Scientist: The target is RsmD, a 16S rRNA (guanine(966)-N(2))-methyltransferase from Bacillota.

Target sequence: MRIISGKARGKKLKSLPGSNTRPTTDRVKEALFNILSSHLEGCSFLDLFAGNGGIGIEALSREAEKVVFIEQNPRCVAIIKENLKAANLVGEVYQNDVLKALKLLRMKQEVFDIIFLDPPYERGLIAPVLRAICENSLLAIDGIVVAECGKKEDIPESVSKLTRVRLANYGTTVLAFYKFEEGSCEK

Starting nanobody, numbered sequentially along the chain: EVQLVESGGGVVQPGRSLRLSCAASGFTIGNYRMHWVRQAPGKGLEWIGNIGSNGRTLYNPSLKSLVTISRDDSTNTLYLQMNSLRAEDTAIYYCARISHDWSKDVEVEYWGKGTLVTVSS

The two are predicted to dock like this:
């Protein structure tokens, strides 16, 4: 996988040797960032289940102001840090379980414009993570959450105050887009 | 009904400062990313900057040192502070609510009528 666009375009990203970690394909990443396009510059971005950091690093390359990476696997954390250094990019990398990390981010009063999650397929993690994003007030009212899902997964139409507003199909991979309903998060 | 009404324009001398206001009605201004845009005579639209629901600001790099965008949620009003005004800052200044309809992949825009600022000695 390589950085597709921005100030670190063309840089190859390392992955775990012999890894069965499923990275987002370059095709799906390109499609995602074409959709996100004008919302990236100056944004605050959260990369959940970050793997080798491919998504969050692409956001940094495209002028996101701040990217936070959450990854539980310490080897993946090391790879994210190596990839950031190699691309001459700066991000915040936390080794933690995602649900625990979301609570910590609440304590730091973090609010993100874009939240991406790519959990292990078919483990029932999408809904709990979406609920935790709402419960911890981590998404800007005008923000967007993007979940990468397997085609066979049960992809919820709504979770808490988040409603699915777009479903983009790329063969075996689906990108599901969630936002707050207009008026649903007012006071 | 979404409405945006700019005010505070007028004739001002070079080197002076000016604060523009944008009164919003029909929606809560703090729930949306709000923009300032200007159009000089005979020119296209020039984006000045925006402020997001989380209070973070982003500015046109060429104007960043000269402008400040702020918001007062209690009065539902957006502000543009402009400093060290020059003749080239003469323009109609607009506030806008611009959001993305993710289902249709299109921008949804609401604009005010604008307020004229003339920088002249």
């Amino acid at each position: 996988m390589r950085i597709i666009s921005g100030k670190a375009r063309g840089k190859k990203l390392k992955s775990l040797p012999g890894s069965n970690t499923r990275p987002t394909t370059d095709r799906v990443k390109e499609a995602l960032f074409n959709i996100l396009s004008s919302h990236l510059e100056g944004c605050s971005f959260l990369d959940l289940f970050a793997g080798n950091g491919g998504i969050g690093i692409e956001a940094l390359s495209r002028e996101a102001e701040k990217v936070v990476f959450i990854e539980q696997n310490p080897r993946c954390v090391a790879i994210i840090k190596e990839n950031l250094k190699a691309a001459n990019l700066v991000g915040e990398v936390y080794q933690n379980d995602v649900l625990k990390a979301l609570k910590l981010l609440r304590m730091k009063q973090e609010v993100f414009d874009i939240i991406f999650l790519d959990p292990p397929y078919e483990r029932g993690l999408i809904a709990p993570v979406l609920r935790a994003i709402c419960e911890n007030s981590l998404l800007a009212i005008d923000g967007i959450v993007v979940a990468e899902c397997g085609k066979k997964e049960d992809i919820p139409e709504s979770v808490s105050k988040l409603t699915r507003v777009r479903l983009a199909n790329y063969g075996t991979t689906v990108l599901a887009f969630y936002k707050f309903e207009e008026g649903s998060c007012e006071k | 009904e979404v409405q945006l009404v700019e005010s505070g324009g007028g004739v001002v001398q070079p080197g002076r400062s000016l604060r523009l206001s944008c009164a919003a009605s029909g929606f809560t201004i703090g729930n949306y990313r709000m923009h300032w845009v200007r159009q000089a005579p005979g020119k296209g639209l020039e984006w000045i900057g925006n402020i997001g629901s989380n209070g973070r600001t982003l500015y046109n790099p060429s104007l960043k040192s000269l402008v400040t965008i702020s918001r007062d949620d209690s009065t539902n009003t957006l502000y543009l502070q402009m400093n060290s005004l020059r003749a080239e800052d003469t323009a109609i200044y607009y506030c806008a609510r611009i959001s993305h309809d993710w289902s249709k992949d299109v921008e949804v825009e609401y604009w005010g009528k604008g307020t004229l600022v003339t920088v002249s000695s």

Colleague: Nothing here is measured; all structures and effects on binding are computed predictions.

Scientist: Does binding survive intact when the nanobody takes Asn31 to Asp, Gly52 to Arg, Arg56 to Tyr and His100 to Phe?

Colleague: No, it is predicted to weaken. Originally, binder Asn31 rests against target Ile141, binder Arg56 forms a salt bridge with target Glu65, and binder His100 meets target His39. The candidate cannot be placed reliably, and no single edit can be blamed.

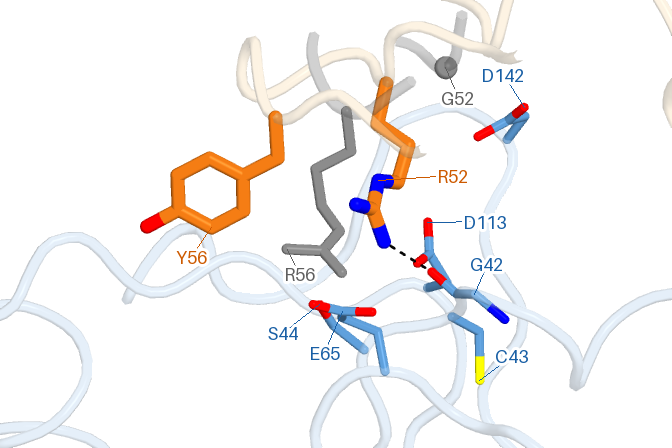
Arg56 to Tyr and Gly52 to Arg, old side chains gray and new ones orange, with target residues including Cys43, Glu65 and Asp113 in blue. Here and below, any dashes link polar atoms that lie close in one sampled model; the text goes by what most predictions agree on, which may be fewer bonds.

Scientist: With Trp102 to Phe, does the nanobody bind less or more avidly than the baseline, still the starting design?

Colleague: Less avidly, by prediction. This CDR3 tryptophan lies against a largely hydrophobic patch of target Ile35, Leu36, His39, Ile144 and Val165. Phenylalanine yields no dependable complex, perhaps because its smaller ring covers too little of that surface.

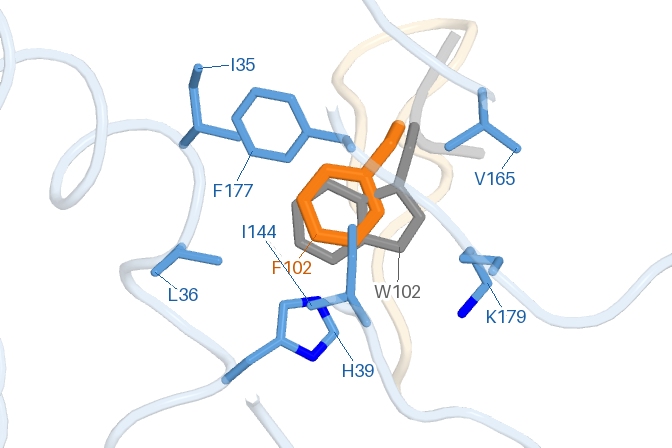
Trp102 to Phe beside target Ile35, Leu36, His39, Ile144 and Val165.

Scientist: Is Asn31 to Asp alone a gain-of-affinity edit?

Colleague: No, it reduces predicted affinity. The CDR1 asparagine contacts target Ile141, whereas aspartate leaves the binding arrangement uncertain. Their shapes are similar, so the likely trouble is a negative charge beside a hydrophobic residue in an acidic target loop.

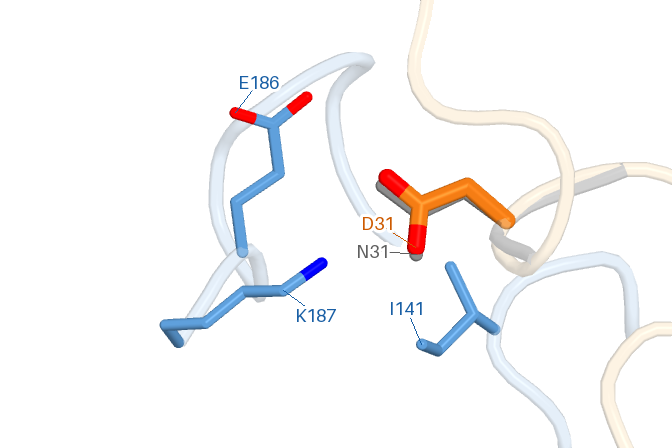
Asn31 to Asp, overlaid on the earlier pose, near target Ile141, Glu186 and Lys187.

Scientist: True or false: combining Ser53 to Asn, Arg56 to Asn, Trp102 to Val and Asp105 to Trp strengthens binding.

Colleague: False; modelled binding gets weaker, with no trustworthy placement. Besides the large tryptophan ring, the edits replace binder Ser53, which hydrogen-bonds to target Asp142 and the Ile141 backbone, and the salt-bridge partners of target Glu65 and Arg166. Any of these could matter.

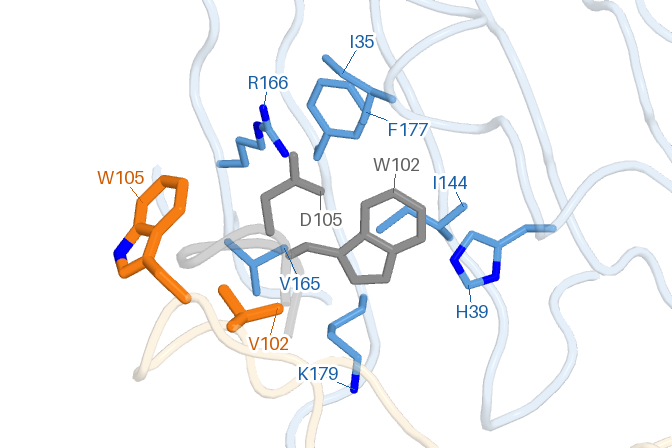
Trp102 to Val and Asp105 to Trp, overlaid on the earlier pose, near target Ile35, Ile144 and Arg166.

Scientist: Does binding rise after Ile29 to Leu, Arg56 to Tyr, Ser103 to Ala and Glu107 to Leu?

Colleague: No, it is expected to fall. Of these binder residues, only Arg56 has a substantial contact, with target Glu65. Without a credible structure for the candidate, the cause stays open.

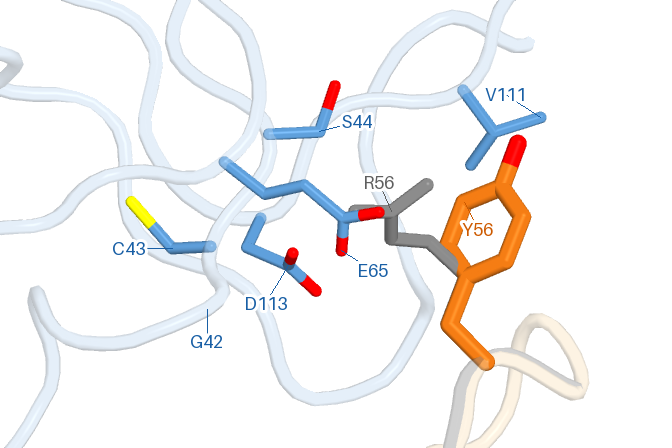
Arg56 to Tyr, overlaid on the earlier pose, near target Ser44, Glu65 and Asp113.

Scientist: Following Asn54 to Thr, how does the binder compare with the baseline?

Colleague: It is predicted to bind better and becomes the baseline. In CDR2, asparagine touches target Val111 and hydrogen-bonds to target Asp113; threonine keeps only the Val111 contact. Its methyl group may suit that nonpolar neighbour, though the contacts alone don't explain the gain.

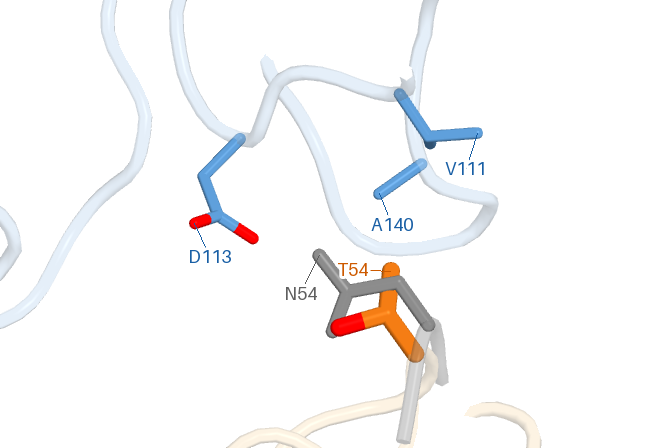
Asn54 to Thr beside target Val111, Asp113 and Ala140.

Scientist: Does binding survive Gly52 to Arg on this new baseline?

Colleague: Yes, and the prediction improves, so the edit stays. Glycine only grazes target Asp142, while arginine reaches target Cys43 and hydrogen-bonds to the target's Glu41 backbone. That reach apparently outweighs losing the salt bridge from binder Arg33 to target Asp113. An edit from a losing group can still help in another setting.

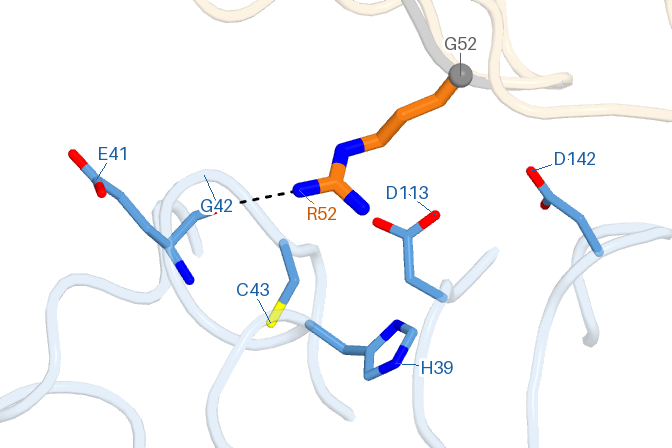
Gly52 to Arg among target Glu41, Cys43, Asp113 and Asp142.

Scientist: Does the Arg56 to Gln candidate bind less or more avidly?

Colleague: Less avidly, as modelled. Binder Arg56 now forms salt bridges with target Glu65 and Asp113, lies against Cys43 and Ser44, and hydrogen-bonds to the Gly42 backbone. The shorter, neutral glutamine merely brushes the target, and binder Arg52 and Ser53 lose hydrogen bonds too. It seems to surrender contacts without replacing them.

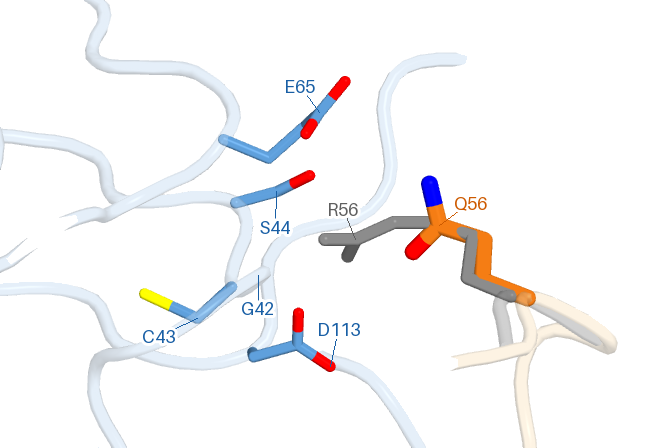
Arg56 to Gln near target Gly42, Ser44, Glu65 and Asp113.

Scientist: Is there an affinity gain from Arg33 to Lys, Arg56 to Tyr, Glu107 to Asn and Val108 to Ile together?

Colleague: Yes, computed affinity improves, and all four carry forward. Binder Tyr56 gives up the salt bridges but lies against target Ser44, Glu65 and Lys66, suggesting that a broad ring can stand in for charge. Binder Lys33 makes a backbone hydrogen bond with target Asp142, and binder Arg52 gains one to the target's His39 backbone, while binder Ser53 loses some contact. The credit cannot be divided among the edits.

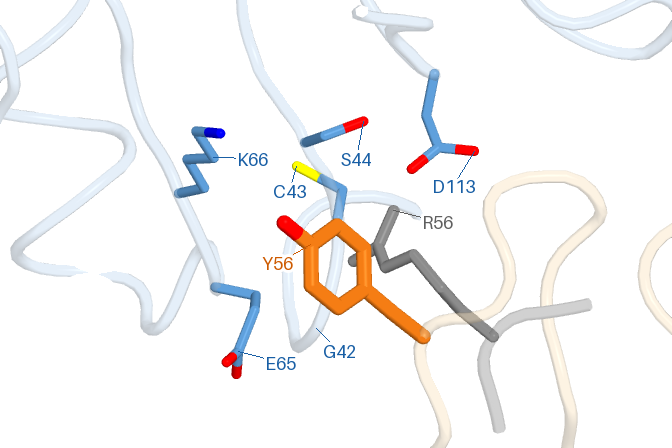
Arg56 to Tyr beside target Ser44, Glu65 and Lys66.

Scientist: True or false: Trp102 to Asp strengthens binding.

Colleague: False; predicted binding gets far weaker. Tryptophan covers the target's hydrophobic patch, here reaching Phe177 and Lys179 too, and makes a backbone hydrogen bond with target Arg166. Aspartate gives no convincing complex, plausibly because it is small and its charge is costly to bury.

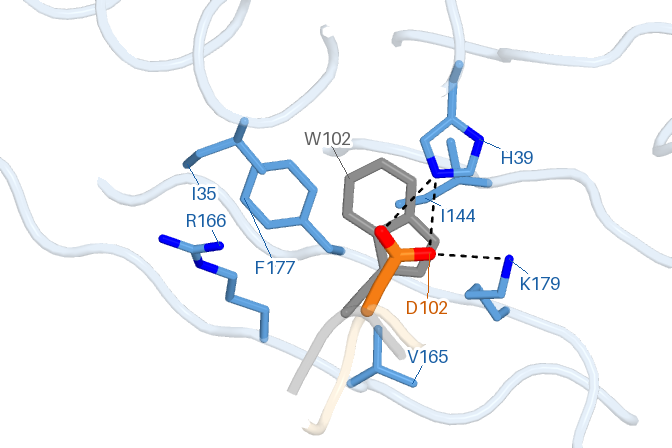
Trp102 to Asp among target Ile35, His39, Ile144 and Phe177.

Scientist: Can you determine whether binding rises after Tyr32 to Lys?

Colleague: It falls in the prediction. The CDR1 tyrosine rests on target Glu186 and hydrogen-bonds to it; lysine instead pairs with target Glu182. A salt bridge from a flexible side chain may not repay the loss of the ring and its hydroxyl.

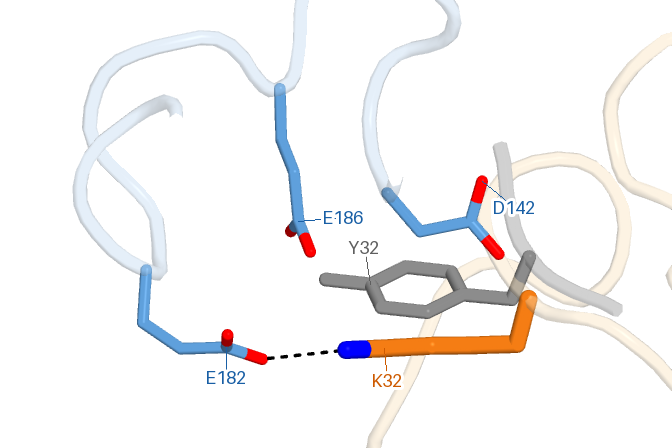
Tyr32 to Lys near target Asp142, Glu182 and Glu186.

Scientist: Following Ile29 to Leu, Ser99 to Val, Ser103 to Ala and Val106 to Thr, how does the binder compare?

Colleague: It is expected to bind better and becomes the baseline. The contacts don't explain why: binder position 103 skims target Val165 before and after, and the others have no lasting contact. Binder Ser53, Thr54 and Tyr56 even lose interactions. A change in loop shape or stability is one possibility.

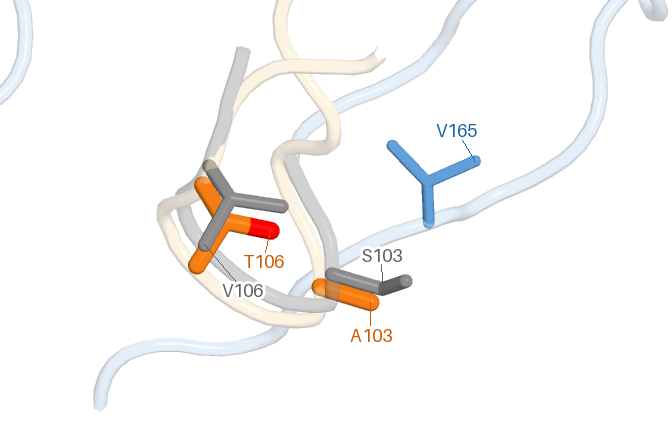
Ser103 to Ala and Val106 to Thr, with target Val165.

Scientist: Does binding survive Asp105 to Asn intact?

Colleague: No, modelled binding weakens. This CDR3 aspartate forms a salt bridge with target Arg166, which asparagine hardly contacts. Binder Trp102 also loses its backbone hydrogen bond to that arginine, and binder Tyr32 its contact with target Asp142. Since size changes so little, the negative charge probably matters.

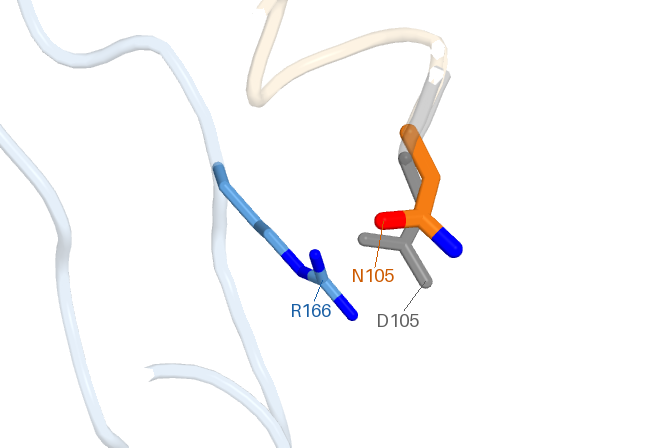
Asp105 to Asn beside target Arg166.

Scientist: With Arg97 to His, does the nanobody bind less or more avidly?

Colleague: About equally avidly, by prediction, so the baseline keeps arginine. Its salt bridge to target Glu182 disappears and histidine finds no stable partner, while binder Ser53 regains a hydrogen bond to target Asp142. Either that compensates or the bridge contributes little.

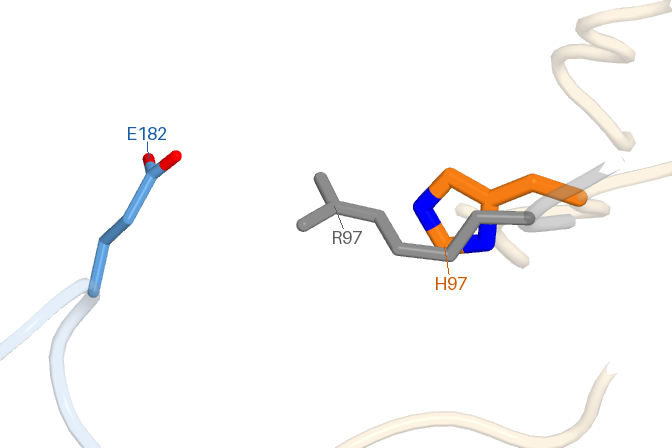
Arg97 to His, with target Glu182.

Scientist: Do Thr28 to His, Tyr56 to Asn, Leu58 to Asn and Trp102 to Gln bring a gain in affinity?

Colleague: No, they sharply reduce predicted affinity, leaving no reliable arrangement. Polar amides replace the side chains lying against target Glu65, Glu41 and the hydrophobic patch; binder Thr28 has only a glancing contact to lose. Earlier candidates make the loss of Trp102 a suspect, but this one doesn't isolate it.

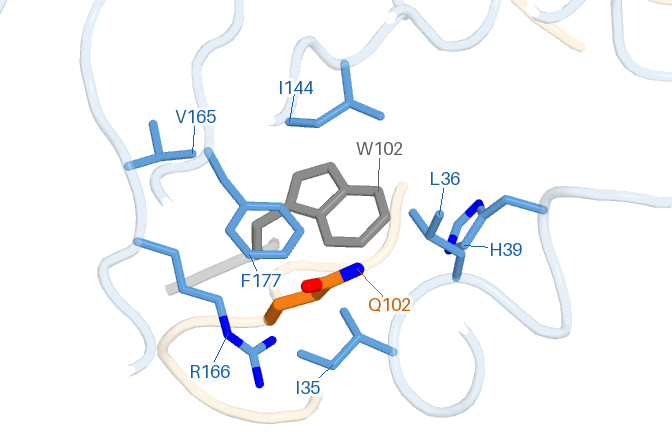
Trp102 to Gln, overlaid on the earlier pose, near target Ile35, Leu36, His39 and Ile144.

Scientist: True or false: Tyr32 to Lys, Ser53 to Ala, Tyr56 to Phe and Asp105 to Met together strengthen binding.

Colleague: False; computed binding gets far weaker. Binder Phe56 still contacts target Glu65, and position 53 remains marginal. However, binder Met105 touches target Ile35 and Arg166 without a salt bridge, binder Lys32 meets target Ile141 instead of bonding to Glu186, and binder Arg52 loses its bond to the target's His39 backbone. Those losses may add up, despite new contacts elsewhere.

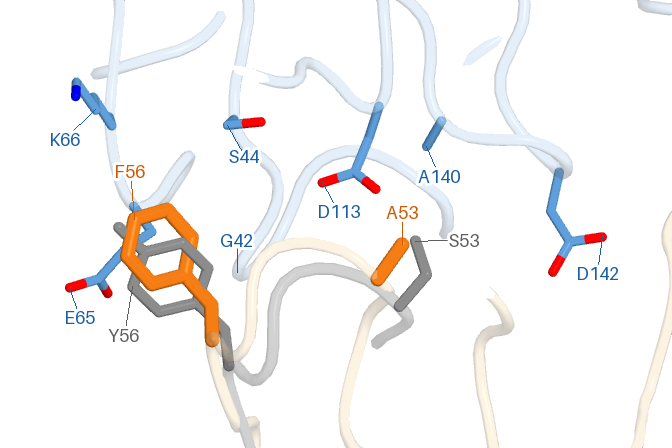
Tyr56 to Phe and Ser53 to Ala near target Ser44, Glu65, Lys66 and Ala140.

Scientist: Which design is best overall?

Colleague: The one carrying Ile29 to Leu, Arg33 to Lys, Gly52 to Arg, Asn54 to Thr, Arg56 to Tyr, Ser99 to Val, Ser103 to Ala, Val106 to Thr, Glu107 to Asn and Val108 to Ile. It is predicted to bind far better than the start, with moderate confidence in its interface.

Its sequence is: EVQLVESGGGVVQPGRSLRLSCAASGFTLGNYKMHWVRQAPGKGLEWIGNIRSTGYTLYNPSLKSLVTISRDDSTNTLYLQMNSLRAEDTAIYYCARIVHDWAKDTNIEYWGKGTLVTVSS

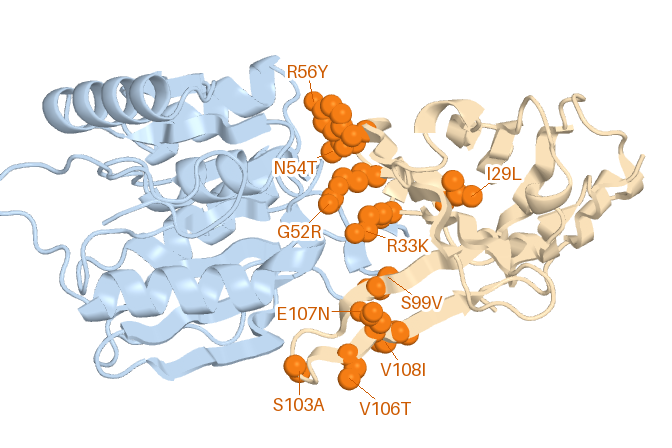
The final complex, target pale blue and binder pale orange, with side chains that differ from the start as orange spheres.

Scientist: What does this target want from a binder?

Colleague: In CDR3, the predictions favor tryptophan at 102 against target Ile35, Leu36, His39 and Ile144, and a negative charge at 105 facing target Arg166. In CDR2, they favor threonine at 54 and arginine at 52, which ultimately bonds to the target backbone at His39 and Glu41 and pairs with target Asp113. Binder position 56 seems to need a large side chain reaching target Glu65, such as arginine or, with accompanying edits, tyrosine. In CDR1, they favor neutral Asn31 against target Ile141 and tyrosine at 32 bonding to target Glu186.

They disfavor shrinking or charging binder Trp102, neutralizing Asp105, and placing aspartate at 31, lysine at 32 or glutamine at 56.